Sequence changes in a minibinder against a NifU C-terminal domain

The target was a bacterial NifU C-terminal domain protein, from a family involved in iron-sulfur cluster assembly. Its site was largely helical, with hydrophobic side chains and small residues bordered by charges and a cysteine-bearing loop.

Target sequence: MDKASVDKVLDEQIRPRLMMDGGNIELVEVKGNKVYVKLQGACGCCPGAQMTLKMGVERVLRQEFPELEEVIAV

Starting minibinder, 81 residues: GGSFEETEELEEKQIKLFLEETFRARNEKALRKLIRYMILFRGPEEAFYMIDYSIKDEEMRETLLAYLKEEDAFLKRIKNQ

Folding the sequences together gives this model.
């Protein structure tokens, strides 16, 4: 999986959901089977909420990229 | 083999722990945000079932479900604009 194809899935499947919350996601890089993102939600100091969002993103990406190992929030 | 169902069970267990920990910390803002992400990525019906099924403390469960109702209404209002 490469950065362009991952970013397309983010645009189609993830960013619309995040925009409903006033948030966004920046694709920083794809290295091997790991995807590095910057998550912007309304509450940046909420670890449980950030982890729940991260799991939601992984769930969507794994549908398209079954080889996905992990989404890493930077 | 059972990896899909095992992943789903692990995620549900983790979300339950996050809900409980955040509730005990008395962080309403974080709790509402956590619930909102449950709605956005699993839908309001599944978010309801996860809370109703896994949160055994009646007072905690009622509080979380009340927040769920409010966050769902907010998101539906934004979606219709």
């Amino acid at each position: 999986m490469d950065k362009a194809s991952v970013d397309k899935v983010l645009d189609e499947q993830i960013r619309p959901r995040l925009m409903m919350d006033g948030g966004n996601i920046e694709l920083v890089e794809v290295k091997g089977n790991k995807v590095y993102v910057k998550l912007q939600g309304a509450c940046g100091c909420c670890p449980g909420a950030q982890m729940t969002l991260k799991m939601g993103v992984e769930r969507v990406l794994r549908q398209e990229f079954p080889e996905l190992e992990e989404v890493i929030a930077v | 083999g059972g990896s899909f169902e095992e992943t789903e069970e692990l995620e549900e267990k983790q979300i339950k722990l996050f809900l409980e920990e955040t509730f005990r910390a008395r962080n309403e803002k974080a709790l509402r945000k956590l619930i909102r992400y449950m709605i956005l990525f699993r839908g309001p019906e599944e978010a309801f079932y996860m809370i109703d099924y896994s949160i055994k403390d009646e007072e905690m469960r009622e509080t979380l479900l009340a927040y769920l109702k409010e966050e769902d209404a907010f998101l539906k209002r934004i979606k219709n604009q």

One stretch of the target contributed Arg17, Leu18, Met20 and Asp21, and another ran from Gly48 to Val60. The binder faced them with helices 1, 2 and 4. All structures and outcomes were computed rather than measured, with each change judged by a model's assessment of the predicted interface. Every substitution was in the binder, and each variant was built on and compared with the incumbent, the best design up to that point.

The first variant combined E11N, Y37H and R42M and ranked far lower than the start. Binder Glu11 had formed a salt bridge with target Arg59, beside which binder Arg42 also lay. Tyr37 had hydrogen-bonded to target Asp21 while touching Ala49 and Leu53. Losing a charge and shortening that ring may have outweighed any relief of repulsion between the arginines, but the model could not place the variant reliably.

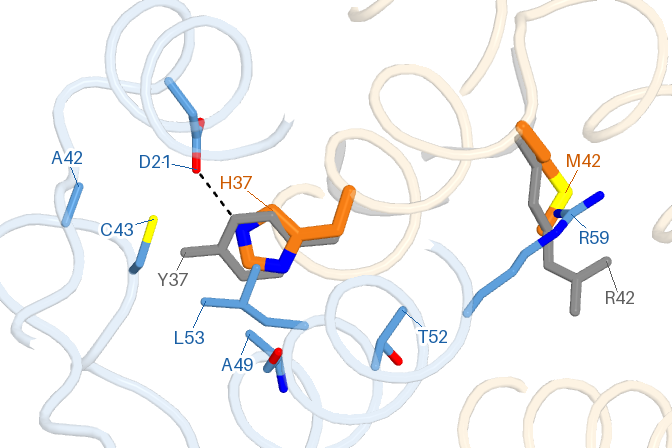
Y37H and R42M near target Asp21, Leu53 and Arg59, with old side chains gray, new ones orange and target residues blue. In every panel, a dashed line is a polar contact in that particular model; the discussion ignores those that don't recur across predictions.

F18L, L34Y and R42H together brought a large predicted loss. Binder Phe18 had covered target Gly48, Met51 and Met55, and Leu34 had rested against Gly48, Ala49 and Thr52. Shrinking one while enlarging the other may have spoiled their shared fit, although no dependable complex emerged and His42 could also have contributed.

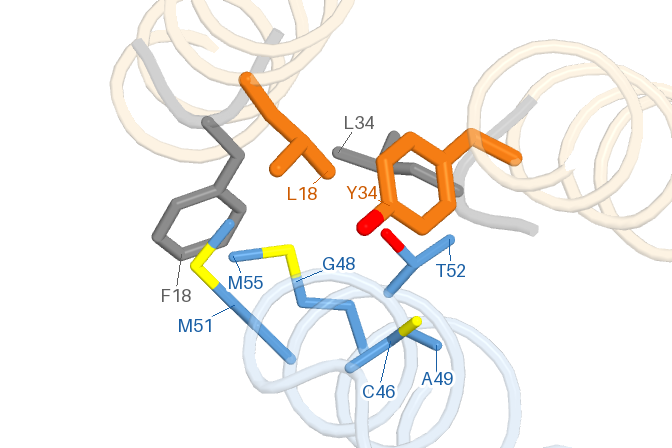
L34Y and F18L beside target Gly48, Ala49, Met51, Thr52 and Met55.

F41Y was predicted to be severely damaging. Phe41, on binder helix 2, had nestled among target Arg17, Leu18, Leu53, Gly56, Val57 and Val60. Adding just a hydroxyl left the binding mode uncertain, which suggested that this mostly hydrophobic pocket lacked either room or a hydrogen-bonding partner for it.

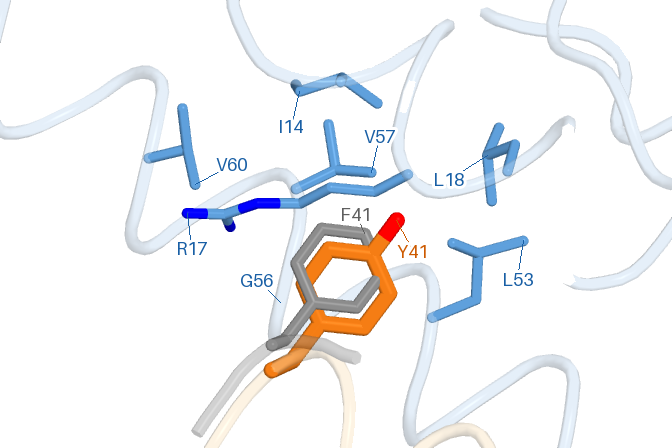
F41Y among target Arg17, Leu18, Leu53, Val57 and Val60.

With R36Y, the design became a much poorer predicted binder, with no settled orientation. Binder Arg36 had lain against target Asp21 and formed a salt bridge with it. Tyrosine cannot supply that positive charge, a likely reason for the loss.

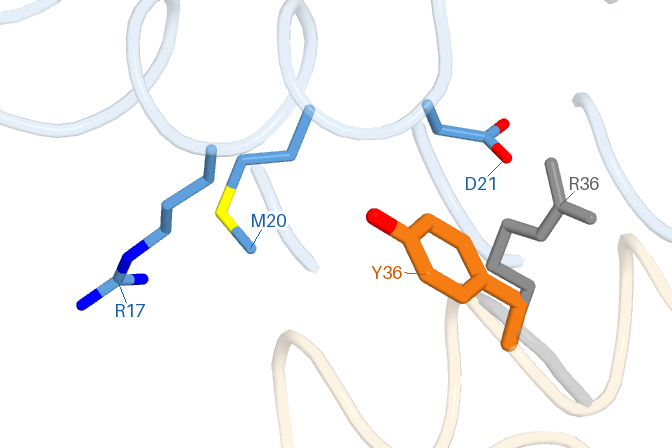
R36Y near target Arg17, Met20 and Asp21.

K33I, M38I and K79F were expected to hurt badly as a set. Binder Lys33 had also formed a salt bridge with target Asp21, whereas Met38 only grazed Thr52 and Lys79 leaned on Met20. The missing charge at 33 was a plausible cause, but the docking was too uncertain to separate the substitutions.

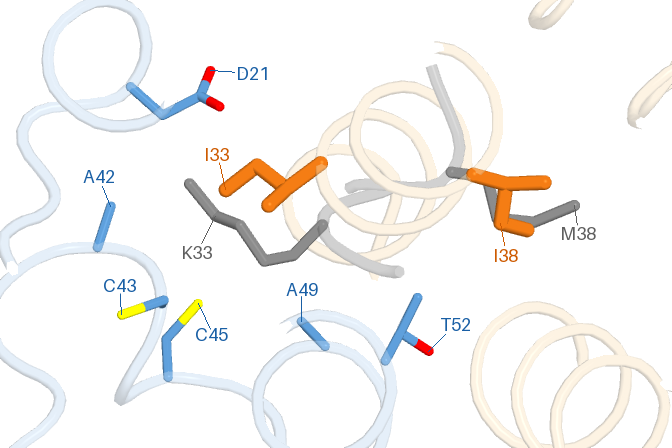
K33I and M38I near target Asp21, Ala49 and Thr52.

Next came L40Y, which ranked far below the incumbent. Binder Leu40 had touched target Met20 and made a backbone hydrogen bond with Arg17. Tyrosine has the same backbone, so its bulkier ring may have prevented that close approach, though no trustworthy arrangement was available to confirm this.

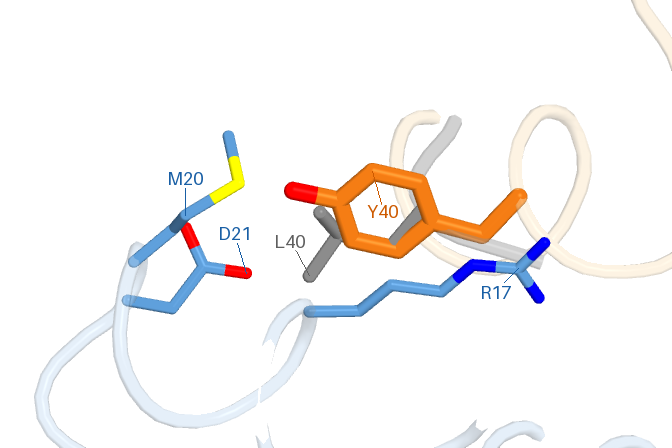
L40Y beside target Arg17, Met20 and Asp21.

The combination of E11K, Q14Y and K79L gave a steep predicted loss and no reliable complex. Lysine at binder position 11 reversed the charge that had paired with target Arg59, probably replacing attraction with repulsion. Gln14 had only brushed target Met55, and Lys79 had contacted Met20; the effects of replacing them remained unresolved.

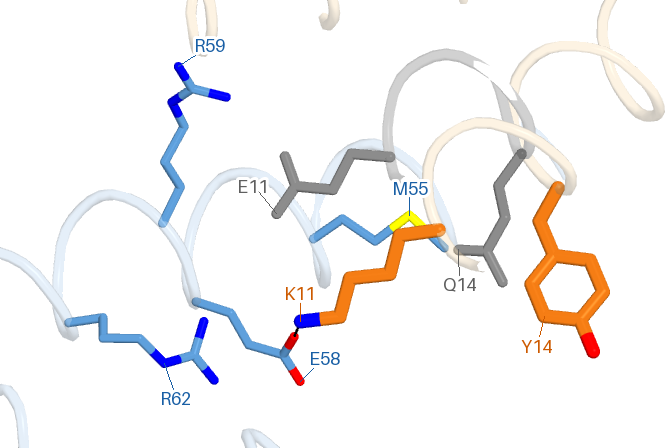
E11K and Q14Y near target Met55, Glu58 and Arg59.

Pairing L40M with F41Y was predicted to be highly damaging. Again the model could not position the binder with confidence. Tyrosine in the pocket by target Leu18 and Leu53 had been enough to do that alone, so little could be learned about methionine as a partner for target Met20.

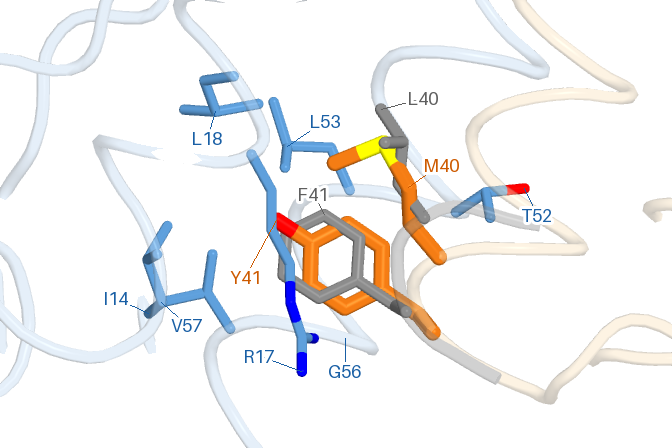
F41Y and L40M near target Arg17, Leu18, Leu53 and Val57.

F18Q with R42D ranked lower. Binder Gln18 kept target Gly48 and Met51 but lost Met55. Asp42 made a salt bridge with target Arg59, while binder Glu8 lost its own bridge to that arginine. Binder Ala30 and Leu34 also slipped away from target Cys46 and Gly48, respectively, although Lys33 gained Cys46. The new charge pair apparently did not make up for the reduced packing.

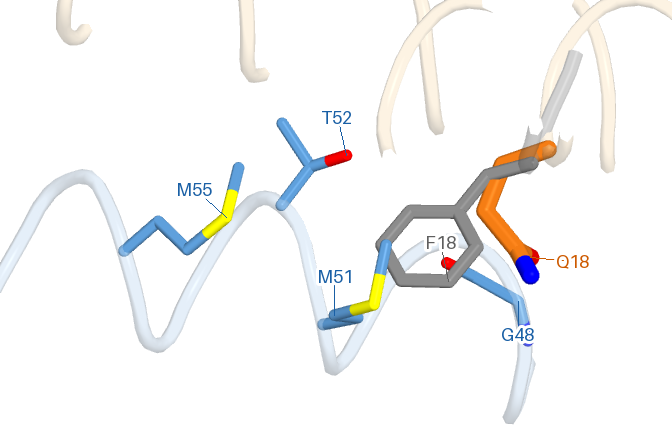
F18Q against target Gly48, Met51, Thr52 and Met55.

L34R on its own was expected to hurt greatly. The surface of target Gly48, Ala49 and Thr52 beneath the binder's leucine offered no acidic partner. A long, charged side chain probably could not be buried there, consistent with the failure to find a convincing placement.

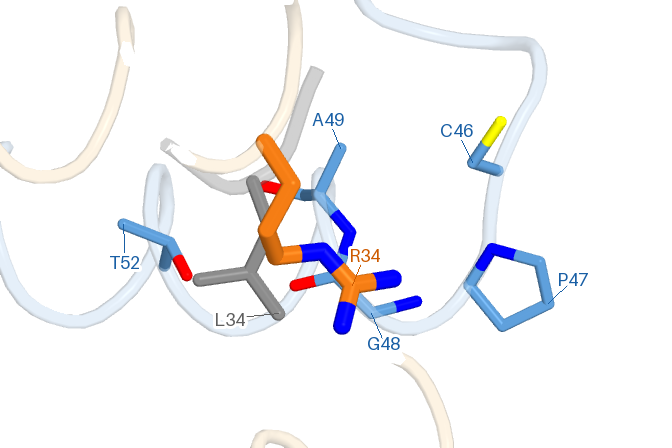
L34R near target Gly48, Ala49 and Thr52.

L34I was predicted to be advantageous and became the incumbent. Isoleucine touched the same target residues as leucine, Gly48, Ala49 and Thr52. Binder Tyr37 gained contact with target Thr52, while Glu11 lost its salt bridge to Arg59. Branching nearer the backbone may have suited this shallow surface, though the contacts alone did not explain the gain.

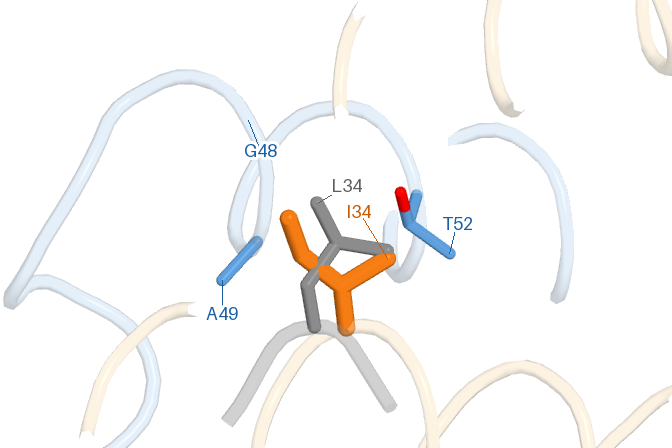
L34I against target Gly48, Ala49 and Thr52.

E11D, K33E and I34R made a far poorer predicted binder whose position was unresolved. Glutamate at 33 put a negative charge where lysine had paired with target Asp21, and arginine at 34 had already been costly alone. Either could have masked the effect of shortening binder Glu11, which had lain against target Met55 and near the like-charged Glu58.

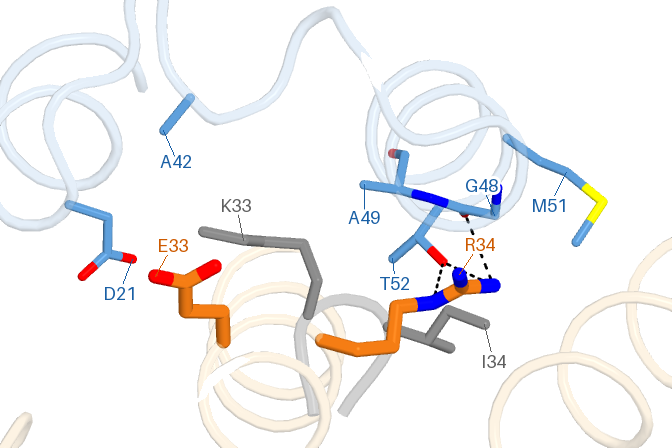
I34R and K33E near target Asp21, Gly48, Ala49 and Thr52.

For F18A with R36W, the result was a large predicted loss. Binder Ala18 scarcely reached target Gly48 and Met51 and no longer met Met55. Trp36 lay on target Met20 instead of pairing with Asp21, and binder Tyr37 lost its hydrogen bond to that aspartate too. Glu11 regained its bridge to target Arg59 and Gln14 reached Met51, but these seemed poor compensation for weakening both patches.

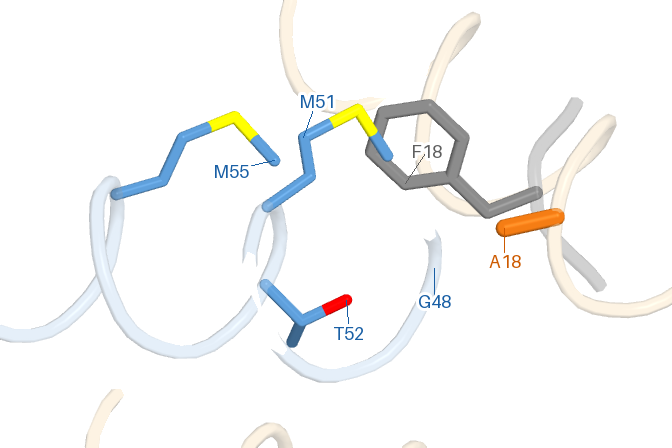
F18A opposite target Gly48, Met51 and Met55.

A variant carrying R36G, M38K and L40D ranked much lower and could not be docked convincingly. It removed the binder's Arg36 bridge to target Asp21, put a charge near Thr52, and replaced the leucine against Arg17 and Met20 with an acid. Glycine may also have destabilized helix 2, so there were several possible causes.

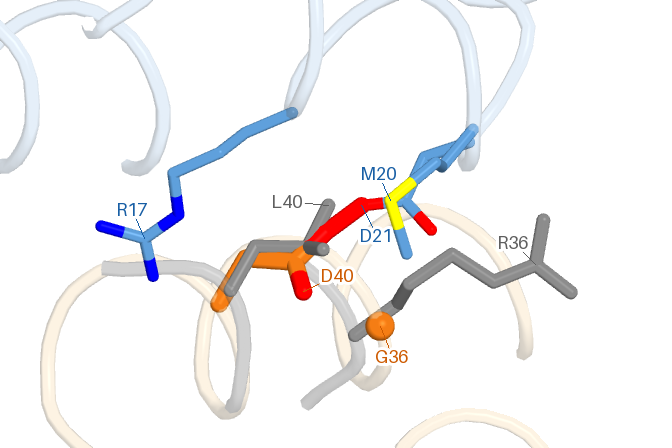
L40D and R36G near target Arg17, Met20 and Asp21.

T63I and I78V, both on helix 4, were together expected to help and were carried forward. Binder position 63 had no consistent target contact before or after, and Val78 touched target Met20 as isoleucine had. The contacts did not account for the gain, and neither substitution was tested alone.

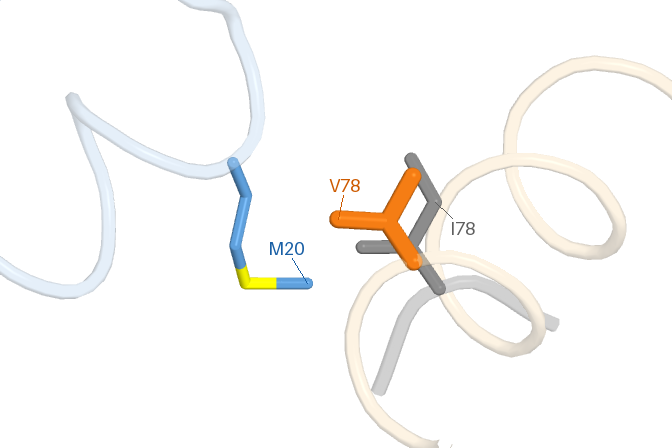
I78V beside target Met20.

Y37L, L75W and K79F were jointly predicted to be very damaging. Binder Leu37 retained target Ala49 and Thr52 but lost Leu53 and the hydrogen bond to Asp21. Trp75 spread from target Met20 onto Arg17 and Asp21, while Phe79 moved to Pro16 and Arg17. Meanwhile binder Ile15 and Ile34 lost target Thr52, and Phe18 lost Met55. The new aromatic contacts thus seemed to come at the expense of the central fit.

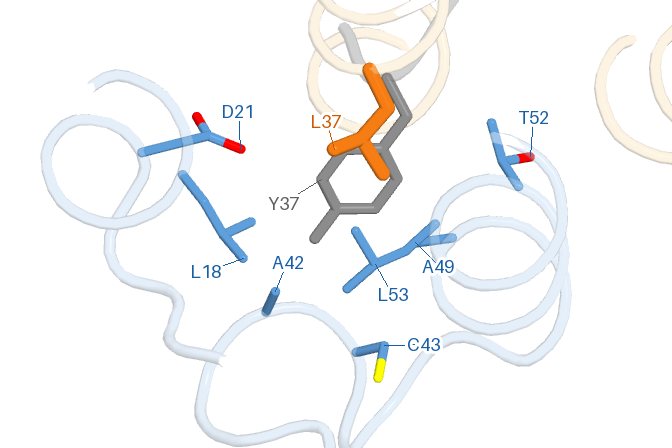
Y37L near target Asp21, Ala49, Thr52 and Leu53.

S3N was predicted to be tolerated, ranking about level with the incumbent, which was retained. Neither serine nor asparagine in this binder loop made lasting contact with the target, as would be expected for a neutral polar exchange.

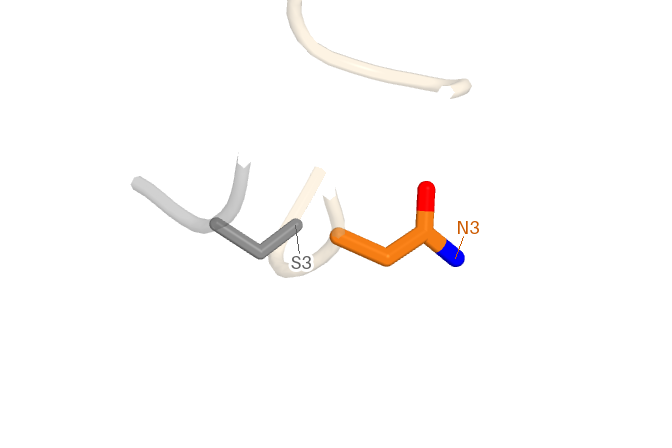
S3N, with no target residue close enough to be drawn.

Q14K, A30G and R42Y yielded a predicted gain and formed the new incumbent. Binder Lys14 lay against target Met55, which glutamine had only skimmed. Tyr42 kept contact with target Arg59 without arginine's like charge, and binder Glu11 recovered its salt bridge there. Gly30 largely withdrew from target Cys46, and Ile15 lost Thr52. Relief of repulsion was a plausible contributor, but earlier variants that removed Arg42 alongside other changes had ranked lower, and no substitution could be credited individually.

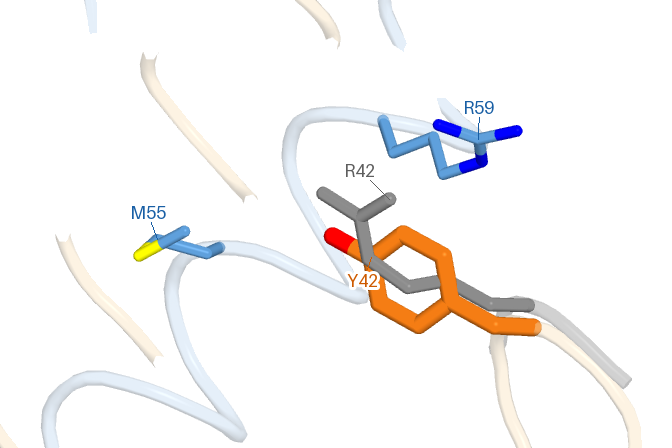
R42Y near target Met55 and Arg59.

I15S, G30L and F41L ranked far lower, with no credible binding arrangement. Serine removed the binder's hydrophobic contact with target Met55, leucine at 30 added bulk near Cys46 and Ala49, and leucine at 41 probably underfilled the pocket that had held phenylalanine. Their separate costs were unknown.

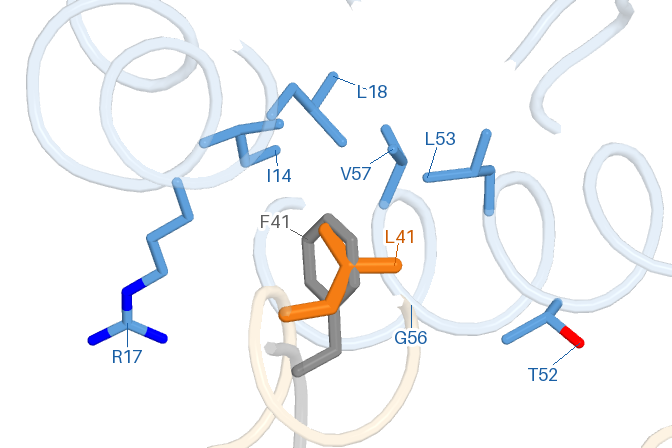
F41L among target Arg17, Leu18, Leu53 and Val57.

The best design overall carried Q14K, A30G, L34I, R42Y, T63I and I78V. It ranked far higher than the start, and its interface was predicted with confidence.

Final sequence: GGSFEETEELEEKKIKLFLEETFRARNEKGLRKIIRYMILFYGPEEAFYMIDYSIKDEEMREILLAYLKEEDAFLKRVKNQ

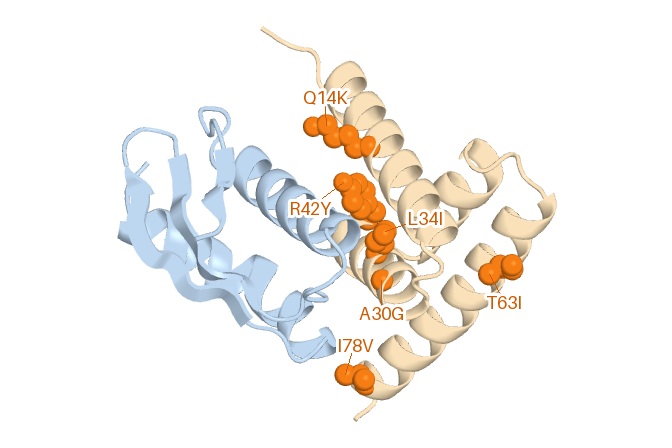
The final complex, with the target pale blue, the binder pale orange and side chains that differ from the start as orange spheres.

The predictions favored a closely fitted helix 2: phenylalanine at binder position 41 in the pocket around target Leu18, Leu53 and Val57, isoleucine at 34 over Gly48, Ala49 and Thr52, and leucine at 40 beside Met20. Target Asp21 was best served by Arg36, together with Lys33 and the hydroxyl of Tyr37, although the latter two were changed only in combinations.

Evidence for the flanks also came from combined changes. The favored design covered target Met55 with binder Lys14, Ile15 and Phe18, met Arg59 with acidic Glu11 and neutral Tyr42, and set Leu75, Val78 and Lys79 against Met20. The clearest things to avoid were tyrosine at 36, 40 or 41 and arginine at 34, each a large predicted loss alone. More tentatively, the predictions argued against shrinking Phe18, removing the positive charge at 33, or crowding helix 4 with aromatic rings.